Design review of a minibinder against the propane 2-monooxygenase effector component

The target was the effector component of propane 2-monooxygenase from Rhodococcus jostii.

Target sequence: MSMQFGSSTEFSNMCGVTLMNTPIGRVVAEVMGAKDGVELTEYPSMIRVDGQRLLDFDYEELTDALGQEFDGSIFEEISSTHYGRMVHLDEKTLLFASPEDAAEYIGFDLTAQ

Starting binder sequence: SLKEIEEKALEKFLAFFYFVVVTISSYYKAKKNGIEFNIGKSFYKFYNEQKKEAKEYLEKYKNKSELIKILLEIHDKIVEIAEKELKKI

Predicted structure:
């Protein structure tokens, strides 16, 4: 039978966002779900997007798929929750499983926290 | 028809129910594993919209269906629990 307590280290390599199940949210989910290691879970009002180590929500790619401009404001409008460390840039939103990977990307040392 | 009313009531109830349950269960899983969990800028807008949409439909038809009356009672209990639990996030 499972070891429920303290058996969560594999989850620490994952990150995820919950998107609202709207036309825009479904386009984002479709783009991300086509990528390696990305799993989609559909609920009545939401779509969960789970990835391994990094989810890269590239605005140019999403704009192309959507047929209209997609940016960080729109991303915030369709996302309800996330797990992992989120980094907002002008051209993309990145979601890291590891705070250390996020820190290396943006150039400061999270181990000093 | 009554069948169609009940199906739509269940649909609206489940939309809110899953919004709450998925959010809370994800929080507890992240907390148990020491993982960062955050509600987004638009979270409460979605929460309040889903809550209101379900509540209004269930209230409108509660006197036409024992099922809808029961779903409304459950909905109100879910709201009570959710607002207590969401304060932890």
């Amino acid at each position: 039978m499972s070891m429920q307590f303290g058996s969560s280290t594999e989850f620490s390599n994952m990150c995820g966002v919950t998107l609202m199940n709207t036309p825009i949210g479904r386009v984002v989910a479709e783009v991300m779900g086509a990528k390696d290691g990305v799993e989609l879970t559909e609920y009545p009002s939401m779509i969960r997007v789970d990835g391994q180590r990094l989810l890269d929500f590239d605005y140019e790619e999403l704009t192309d798929a959507l047929g209209q401009e997609f940016d960080g404001s729109i991303f915030e409008e369709i996302s309800s929750t996330h797990y992992g460390r989120m980094v907002h840039l002008d051209e993309k939103t990145l979601l890291f499983a590891s705070p250390e990977d996020a820190a290396e990307y943006i150039g400061f040392d999270l181990t000093a926290q | 028809s009554l069948k169609e009313i009940e199906e739509k009531a269940l649909e609206k109830f489940l939309a809110f129910f899953y919004f709450v349950v998925v959010t809370i269960s994800s929080y507890y899983k992240a907390k148990k594993n020491g993982i960062e969990f955050n509600i987004g800028k638009s979270f409460y807008k979605f929460y309040n919209e889903q809550k209101k949409e379900a509540k209004e439909y269930l209230e409108k038809y509660k006197n036409k269906s024992e099922l809808i009356k029961i779903l409304l009672e459950i909905h109100d209990k879910i709201v009570e629990i959710a607002e207590k639990e969401l304060k932890k996030i």

Every structure and effect described here was computationally predicted, not measured.

The first step applied N38->L and F46->I to the starting binder, and predicted affinity probably fell. Binder position 38 kept its backbone hydrogen bond with target H82. In the binder's second helix, F46 had rested against target M20, E77 and I78, whereas the smaller isoleucine met M20 and S80. Losing the ring may have loosened the fit. The starting design remained the template, the best design so far and the base for further edits.

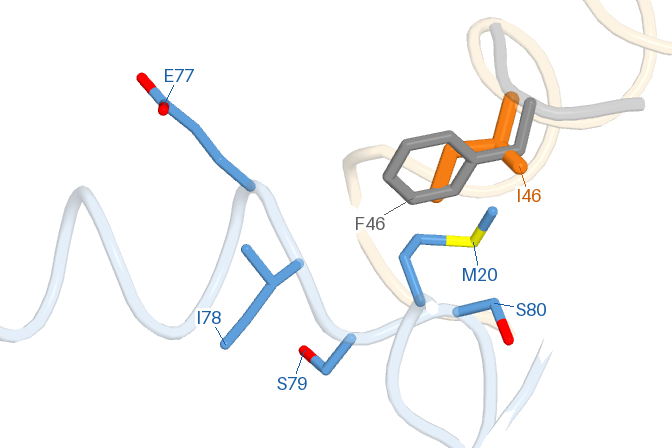
Binder edit F46->I beside target M20, E77, I78 and S80, with the old side chain gray, the new one orange and target residues blue. Each close-up shows one of several predicted models, with close polar atoms joined by dashes; the text counts only contacts that most of the models share.

Next came I39->L, F46->P and Q50->F, with a probable fall in predicted affinity. Binder position 39 stayed at the margin of the interface and F50 settled against target M20 and S45, but P46 retained only target M20. Proline tends to disrupt helices, which may have added to the cost. The edits were dropped.

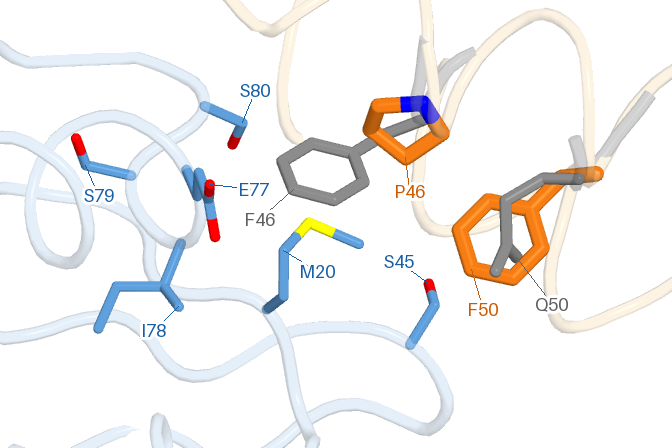
F46->P and Q50->F near target M20, S45, E77 and I78.

With F19->L and K29->L, both in the first helix, predicted affinity held about level, and the template stood. Leucine at 19 kept the contacts with target M20 and M46 but not S80, while position 29 moved from target F11 to M3 and F5. A smaller hydrophobic side chain seemed adequate beside target M20 and M46.

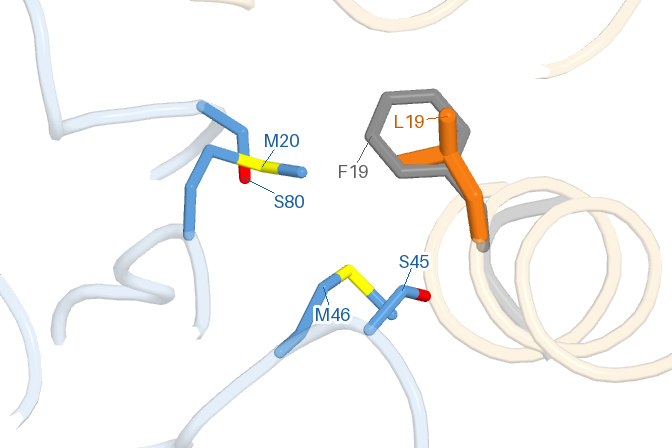
F19->L with target M20, M46 and S80.

L14->I and E36->D made little difference to predicted affinity and were not kept. Isoleucine sat more firmly against target P44. In the loop after the first helix, the shorter aspartate preserved both the salt bridge to target R85 and the backbone hydrogen bond with G84, suggesting that either acid could serve there.

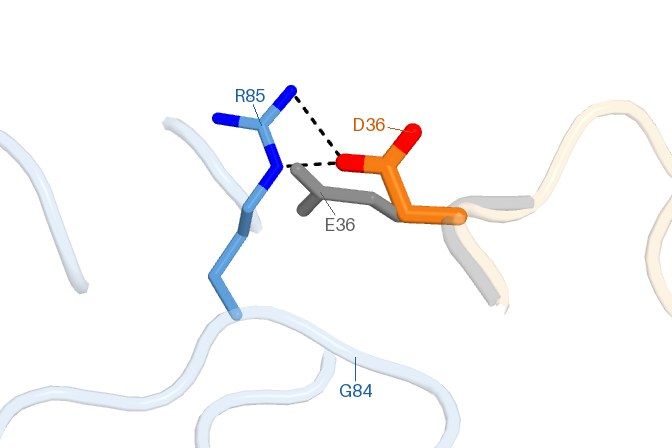
E36->D beside target G84 and R85.

When N33->R, I35->D and E36->D were combined, predicted affinity fell, so the template stayed. Position 33 traded contact with target F11 for a salt bridge to E10. Binder I35 had nestled among target F11, S12 and Y83, but aspartate found no stable partner, and position 36 lost its backbone bond to target G84. The new charge pair apparently could not offset a less securely seated loop.

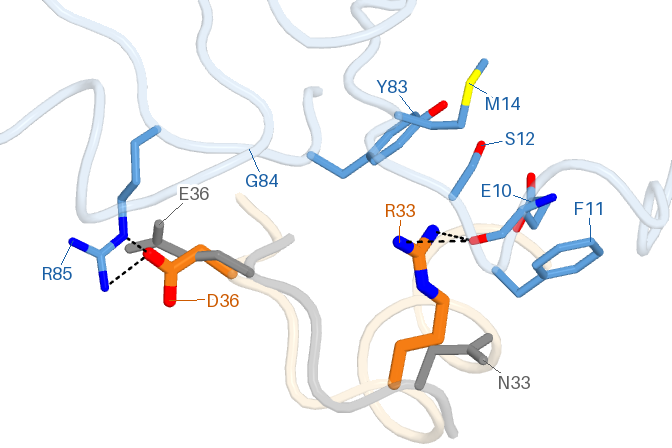
E36->D and N33->R with target E10, F11, G84 and R85.

The pair V22->E and I39->L raised predicted affinity. In the first helix, valine had touched target Y43 and M46. Glutamate kept those contacts, hydrogen-bonded to target T18 and formed a salt bridge with R48. Its nonpolar stem and charged tip plausibly suited this mixed patch. Binder position 39 still only grazed target S80 and T81, making E22 the likelier contributor, although it was not tested alone. Both edits entered the template.

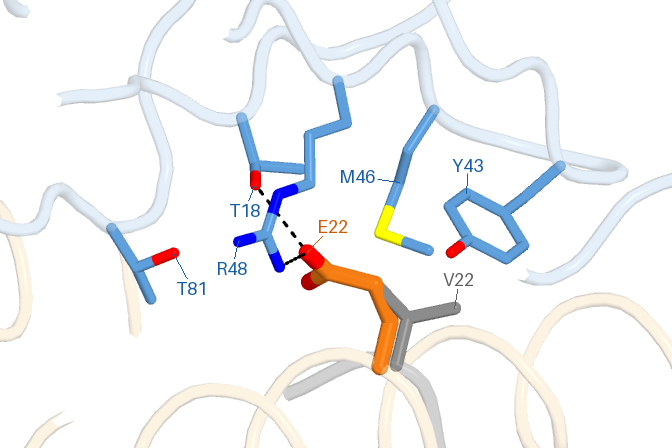
V22->E among target T18, Y43, M46 and R48.

After E22->M, S25->V and K41->N, predicted affinity fell. Methionine still lay against target Y43 and M46 but gave up the polar links to T18 and R48. Asparagine at 41 replaced a salt bridge to target E76 with a hydrogen bond, and valine at 25 reached target M3. The lost charge pairs may have outweighed the new contacts near the target's N-terminus. The template was retained.

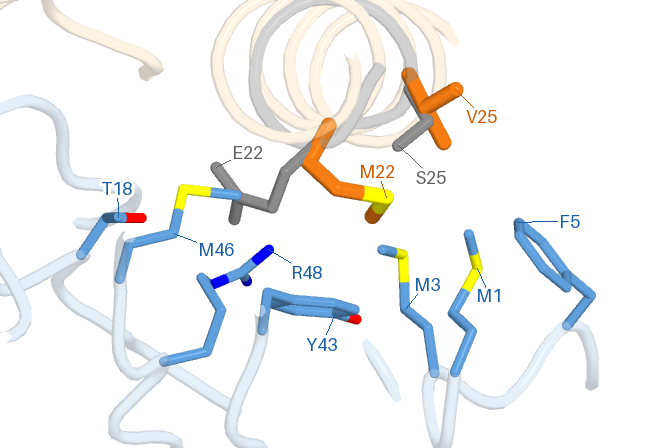
E22->M and S25->V with target M3, T18, Y43, M46 and R48.

F19->M, E22->Y and L39->Y brought a large fall in predicted affinity and were discarded. Tyrosine at 22 kept target Y43 but left T18, M46 and R48 for M3, Q4 and F5, perhaps because the ring was too bulky for the site. Methionine at 19 held only target M46, while tyrosine at 39 leaned on target T81. The first helix thus seemed to lose much of its hold on the target's strands.

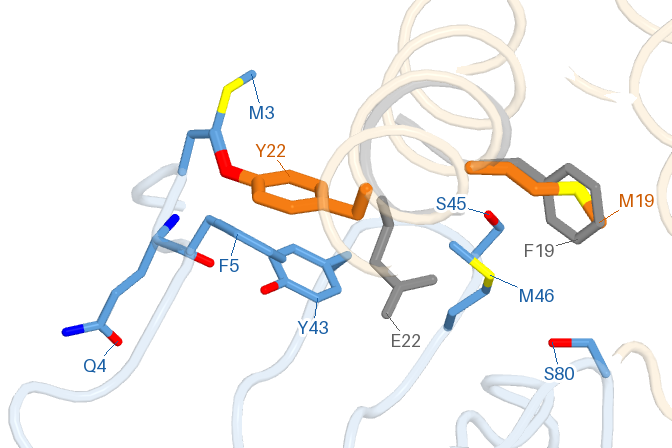
E22->Y and F19->M near target M3, Q4, F5, Y43 and M46.

The step with I35->D and N38->S left predicted affinity about where it was, and the template did not change. This time aspartate hydrogen-bonded to target S12 and stayed against Y83, though contact with F11 was lost. Serine kept the backbone pairing with target H82. An acid at 35 was therefore tolerable here, possibly because it found a polar partner.

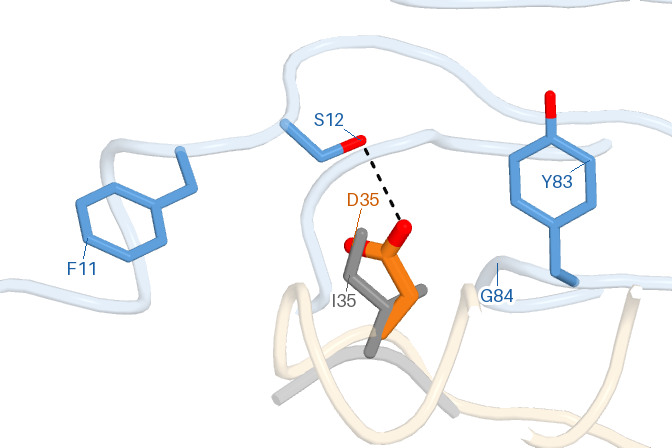
I35->D beside target F11, S12 and Y83.

On making S26->E and F46->M, predicted affinity fell, and neither edit was kept. Methionine preserved the template's contacts with target M20, I78 and S80 and added S79. The new glutamate formed a salt bridge with target R48, but binder E22 lost its own, and binder K29 ended up near that like-charged arginine. Competition for target R48 was a plausible cause, though the two edits were not separated.

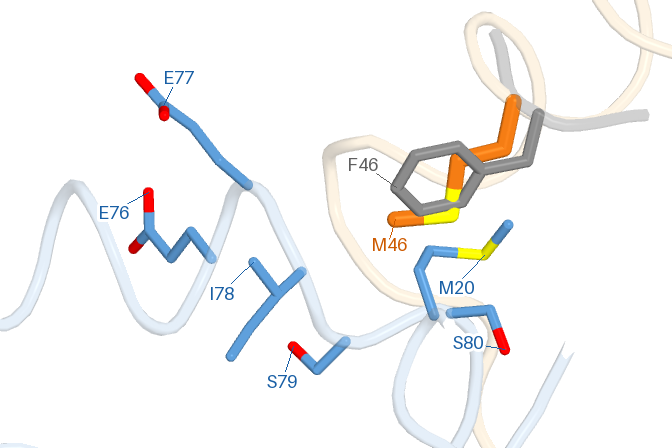
F46->M with target M20, I78, S79 and S80.

N38->H and S42->Y produced a slight rise in predicted affinity and were carried into the template. Histidine, on the binder's short strand, made the same contacts with target H82 as asparagine had. In the following loop, tyrosine exchanged serine's hydrogen bond to the backbone of target E76 for packing against E76 and E77, while binder K41 lost its salt bridge. The broader aromatic surface may have helped, but the gain belonged to the pair.

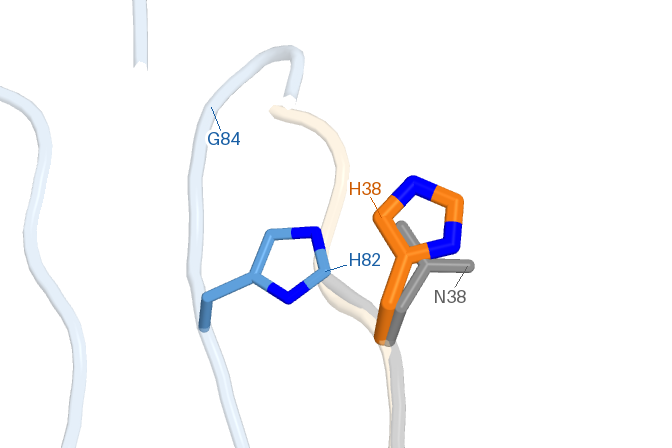
N38->H beside target H82 and G84.

Under F19->M, E22->L and I35->S, predicted affinity was essentially unchanged, and the template stood. Leucine fitted against target T18, Y43 and M46 without glutamate's hydrogen bond or salt bridge. Methionine kept only target M46, and serine only target F11. The contacts did not explain why these losses cost so little, but a charge at 22 was evidently not essential.

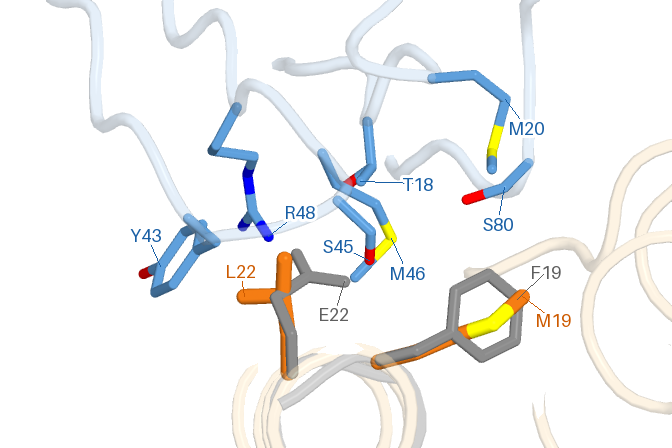
E22->L and F19->M among target T18, M20, Y43, M46 and R48.

H38->S with Q50->L had no clear effect on predicted affinity, so both were set aside. The backbone bond to target H82 again survived a change of side chain. In the second helix, leucine replaced glutamine's hydrogen bond to target S45 with simple packing, apparently an even exchange.

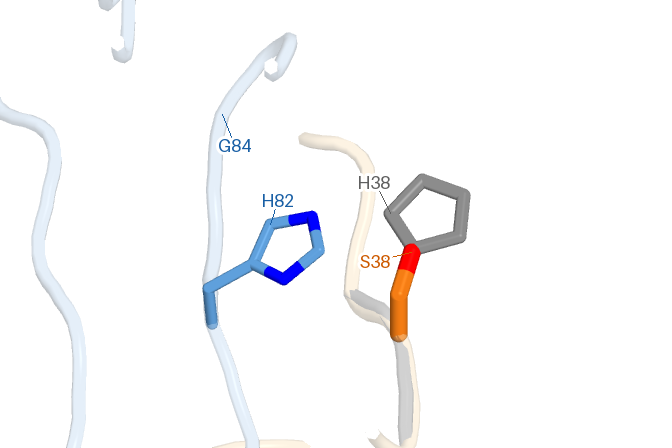
H38->S beside target H82 and G84.

The next step combined A15->S, F46->H and Q50->L, and predicted affinity rose. Position 15 kept its backbone hydrogen bond to target S45, and leucine lay against that same residue. Histidine stayed on target M20 and exchanged contacts with I78 and S80 for a hydrogen bond to the backbone of E77. Since Q50->L had just appeared in a neutral step, a ring able to both pack and hydrogen-bond was an attractive explanation, though unproven. All three edits joined the template.

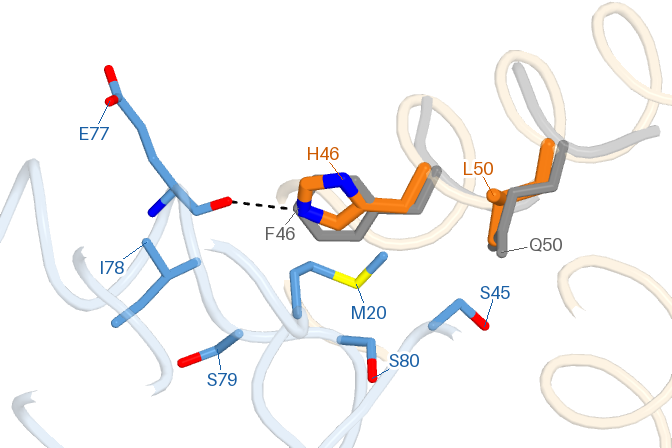
F46->H and Q50->L with target M20, S45, E77, I78 and S80.

Introducing L14->W and K29->F barely moved predicted affinity, and neither was adopted. Tryptophan, like leucine, only brushed target P44. Phenylalanine added target M3 and F5 to the existing F11 contact, but binder E22 and S26 lost their hydrogen bonds to target T18 and R48. The gains and losses may have cancelled.

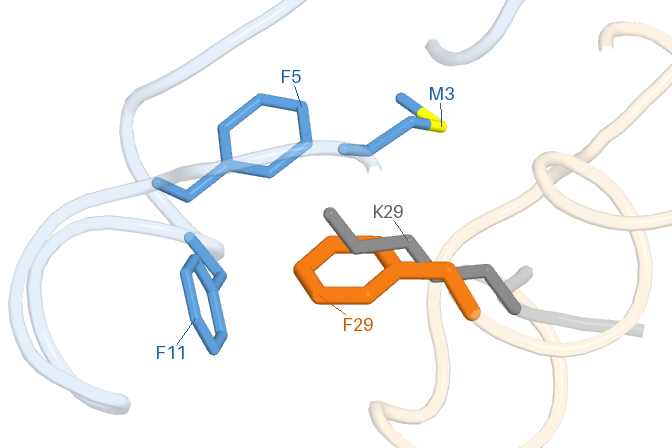
K29->F near target M3, F5 and F11.

With K29->V, F37->Q and Y42->K, predicted affinity fell sharply, leaving the template in place. Valine scarcely reached target F11. Glutamine still met target T81, but without an aromatic ring, and neighbouring binder E36 lost its backbone bond to target G84. Lysine gained a salt bridge to target E77. Removing two aromatic side chains may have unsettled the binder's strand and its flanking loops, although no single edit could be blamed.

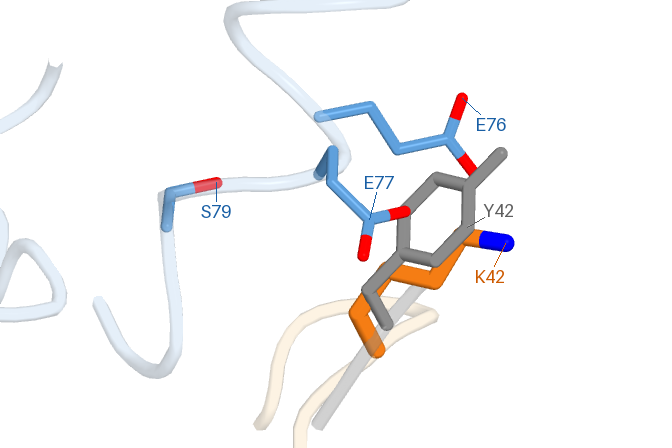
Y42->K beside target E76, E77 and S79.

S26->T and H38->S kept predicted affinity roughly steady and were not taken forward. Threonine preserved the hydrogen bond to target R48, as might be expected of another small hydroxyl side chain, and serine maintained the pairing with target H82.

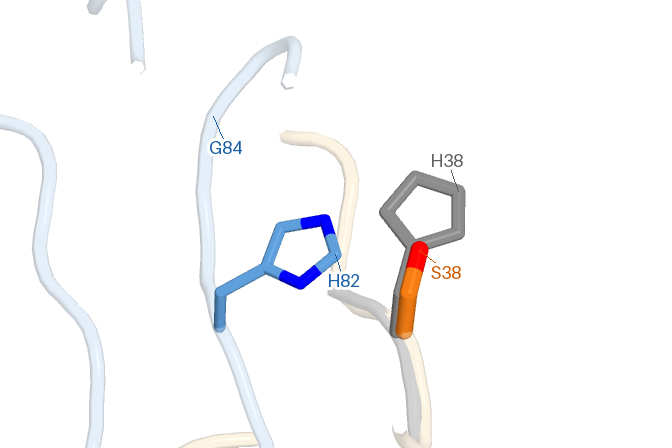
H38->S with target H82 and G84.

For S15->L and H46->M, predicted affinity came out about the same, so the template remained. Leucine kept the backbone bond to target S45 and added packing on P44 and S45. Methionine lost the hydrogen bond to target E77 but spread across M20, I78, S79 and S80. Wider packing may have substituted for histidine's polar contact.

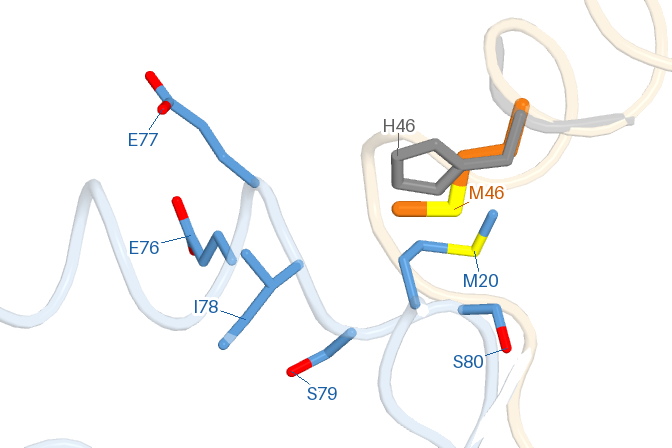
H46->M among target M20, E77, I78, S79 and S80.

Y18->F and A30->M yielded no appreciable change in predicted affinity and were left out. Phenylalanine covered target Y43 and P44 as tyrosine had, suggesting that the hydroxyl mattered little. Methionine reached target Y83, but binder K29 and I35 both lost touch with target F11.

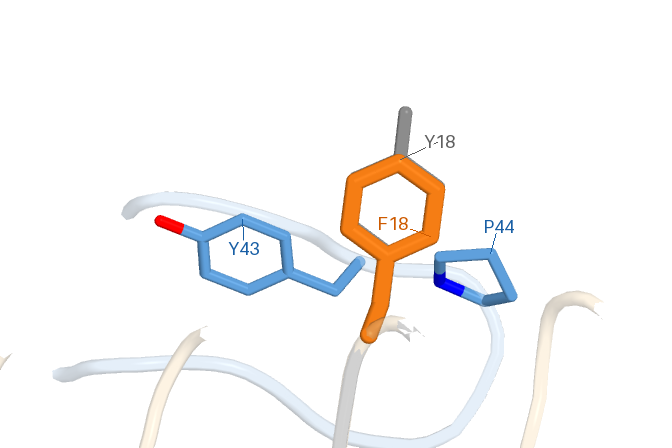
Y18->F against target Y43 and P44.

The best design overall carried A15->S, V22->E, N38->H, I39->L, S42->Y, F46->H and Q50->L. Its predicted affinity was far above that of the starting binder, and its interface was modelled with confidence.

Final binder sequence: SLKEIEEKALEKFLSFFYFVVETISSYYKAKKNGIEFHLGKYFYKHYNELKKEAKEYLEKYKNKSELIKILLEIHDKIVEIAEKELKKI

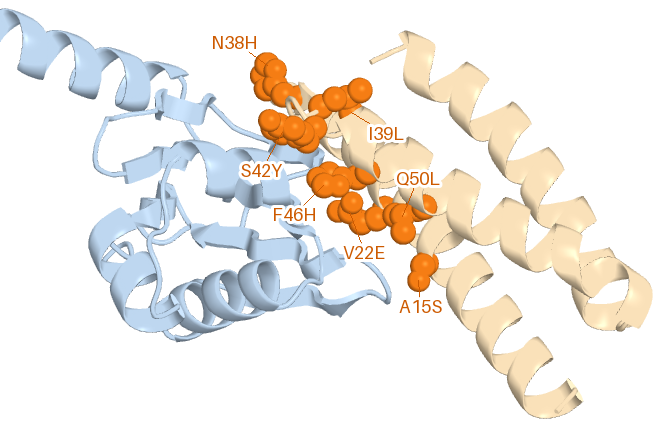
The whole final complex, with the target pale blue, the binder pale orange and side chains that differ from the start as orange spheres.

Taken together, the predictions favored a first helix with an aromatic ring at binder position 18 against target Y43 and P44, and a hydrophobic side chain at 19 against target M46. At 22 they favored glutamate facing target T18 and R48, with leucine tolerated. Both touched target T18, whereas methionine and tyrosine did not and appeared in designs with lower predicted affinity. Serine or threonine suited position 26, where a second acid seemed to compete for target R48.

Along the binder's strand and loops, the favored designs had backbone hydrogen bonds from positions 36, 38 and 40 to target G84, H82 and S80. They kept an acid at 36 for target R85, phenylalanines at 37 and 43 near target T81, and tyrosine at 42 over target E76 and E77, while position 38 accepted several side chains. At 46, beside target M20, the predictions favored histidine, with methionine comparable in one of its two settings and isoleucine and proline probably best avoided. They gave no reason to chase contacts at the target's N-terminus or to trade hydrophobic loop and strand residues for new salt bridges. Because every step changed several residues, these preferences remained inferences from combined edits.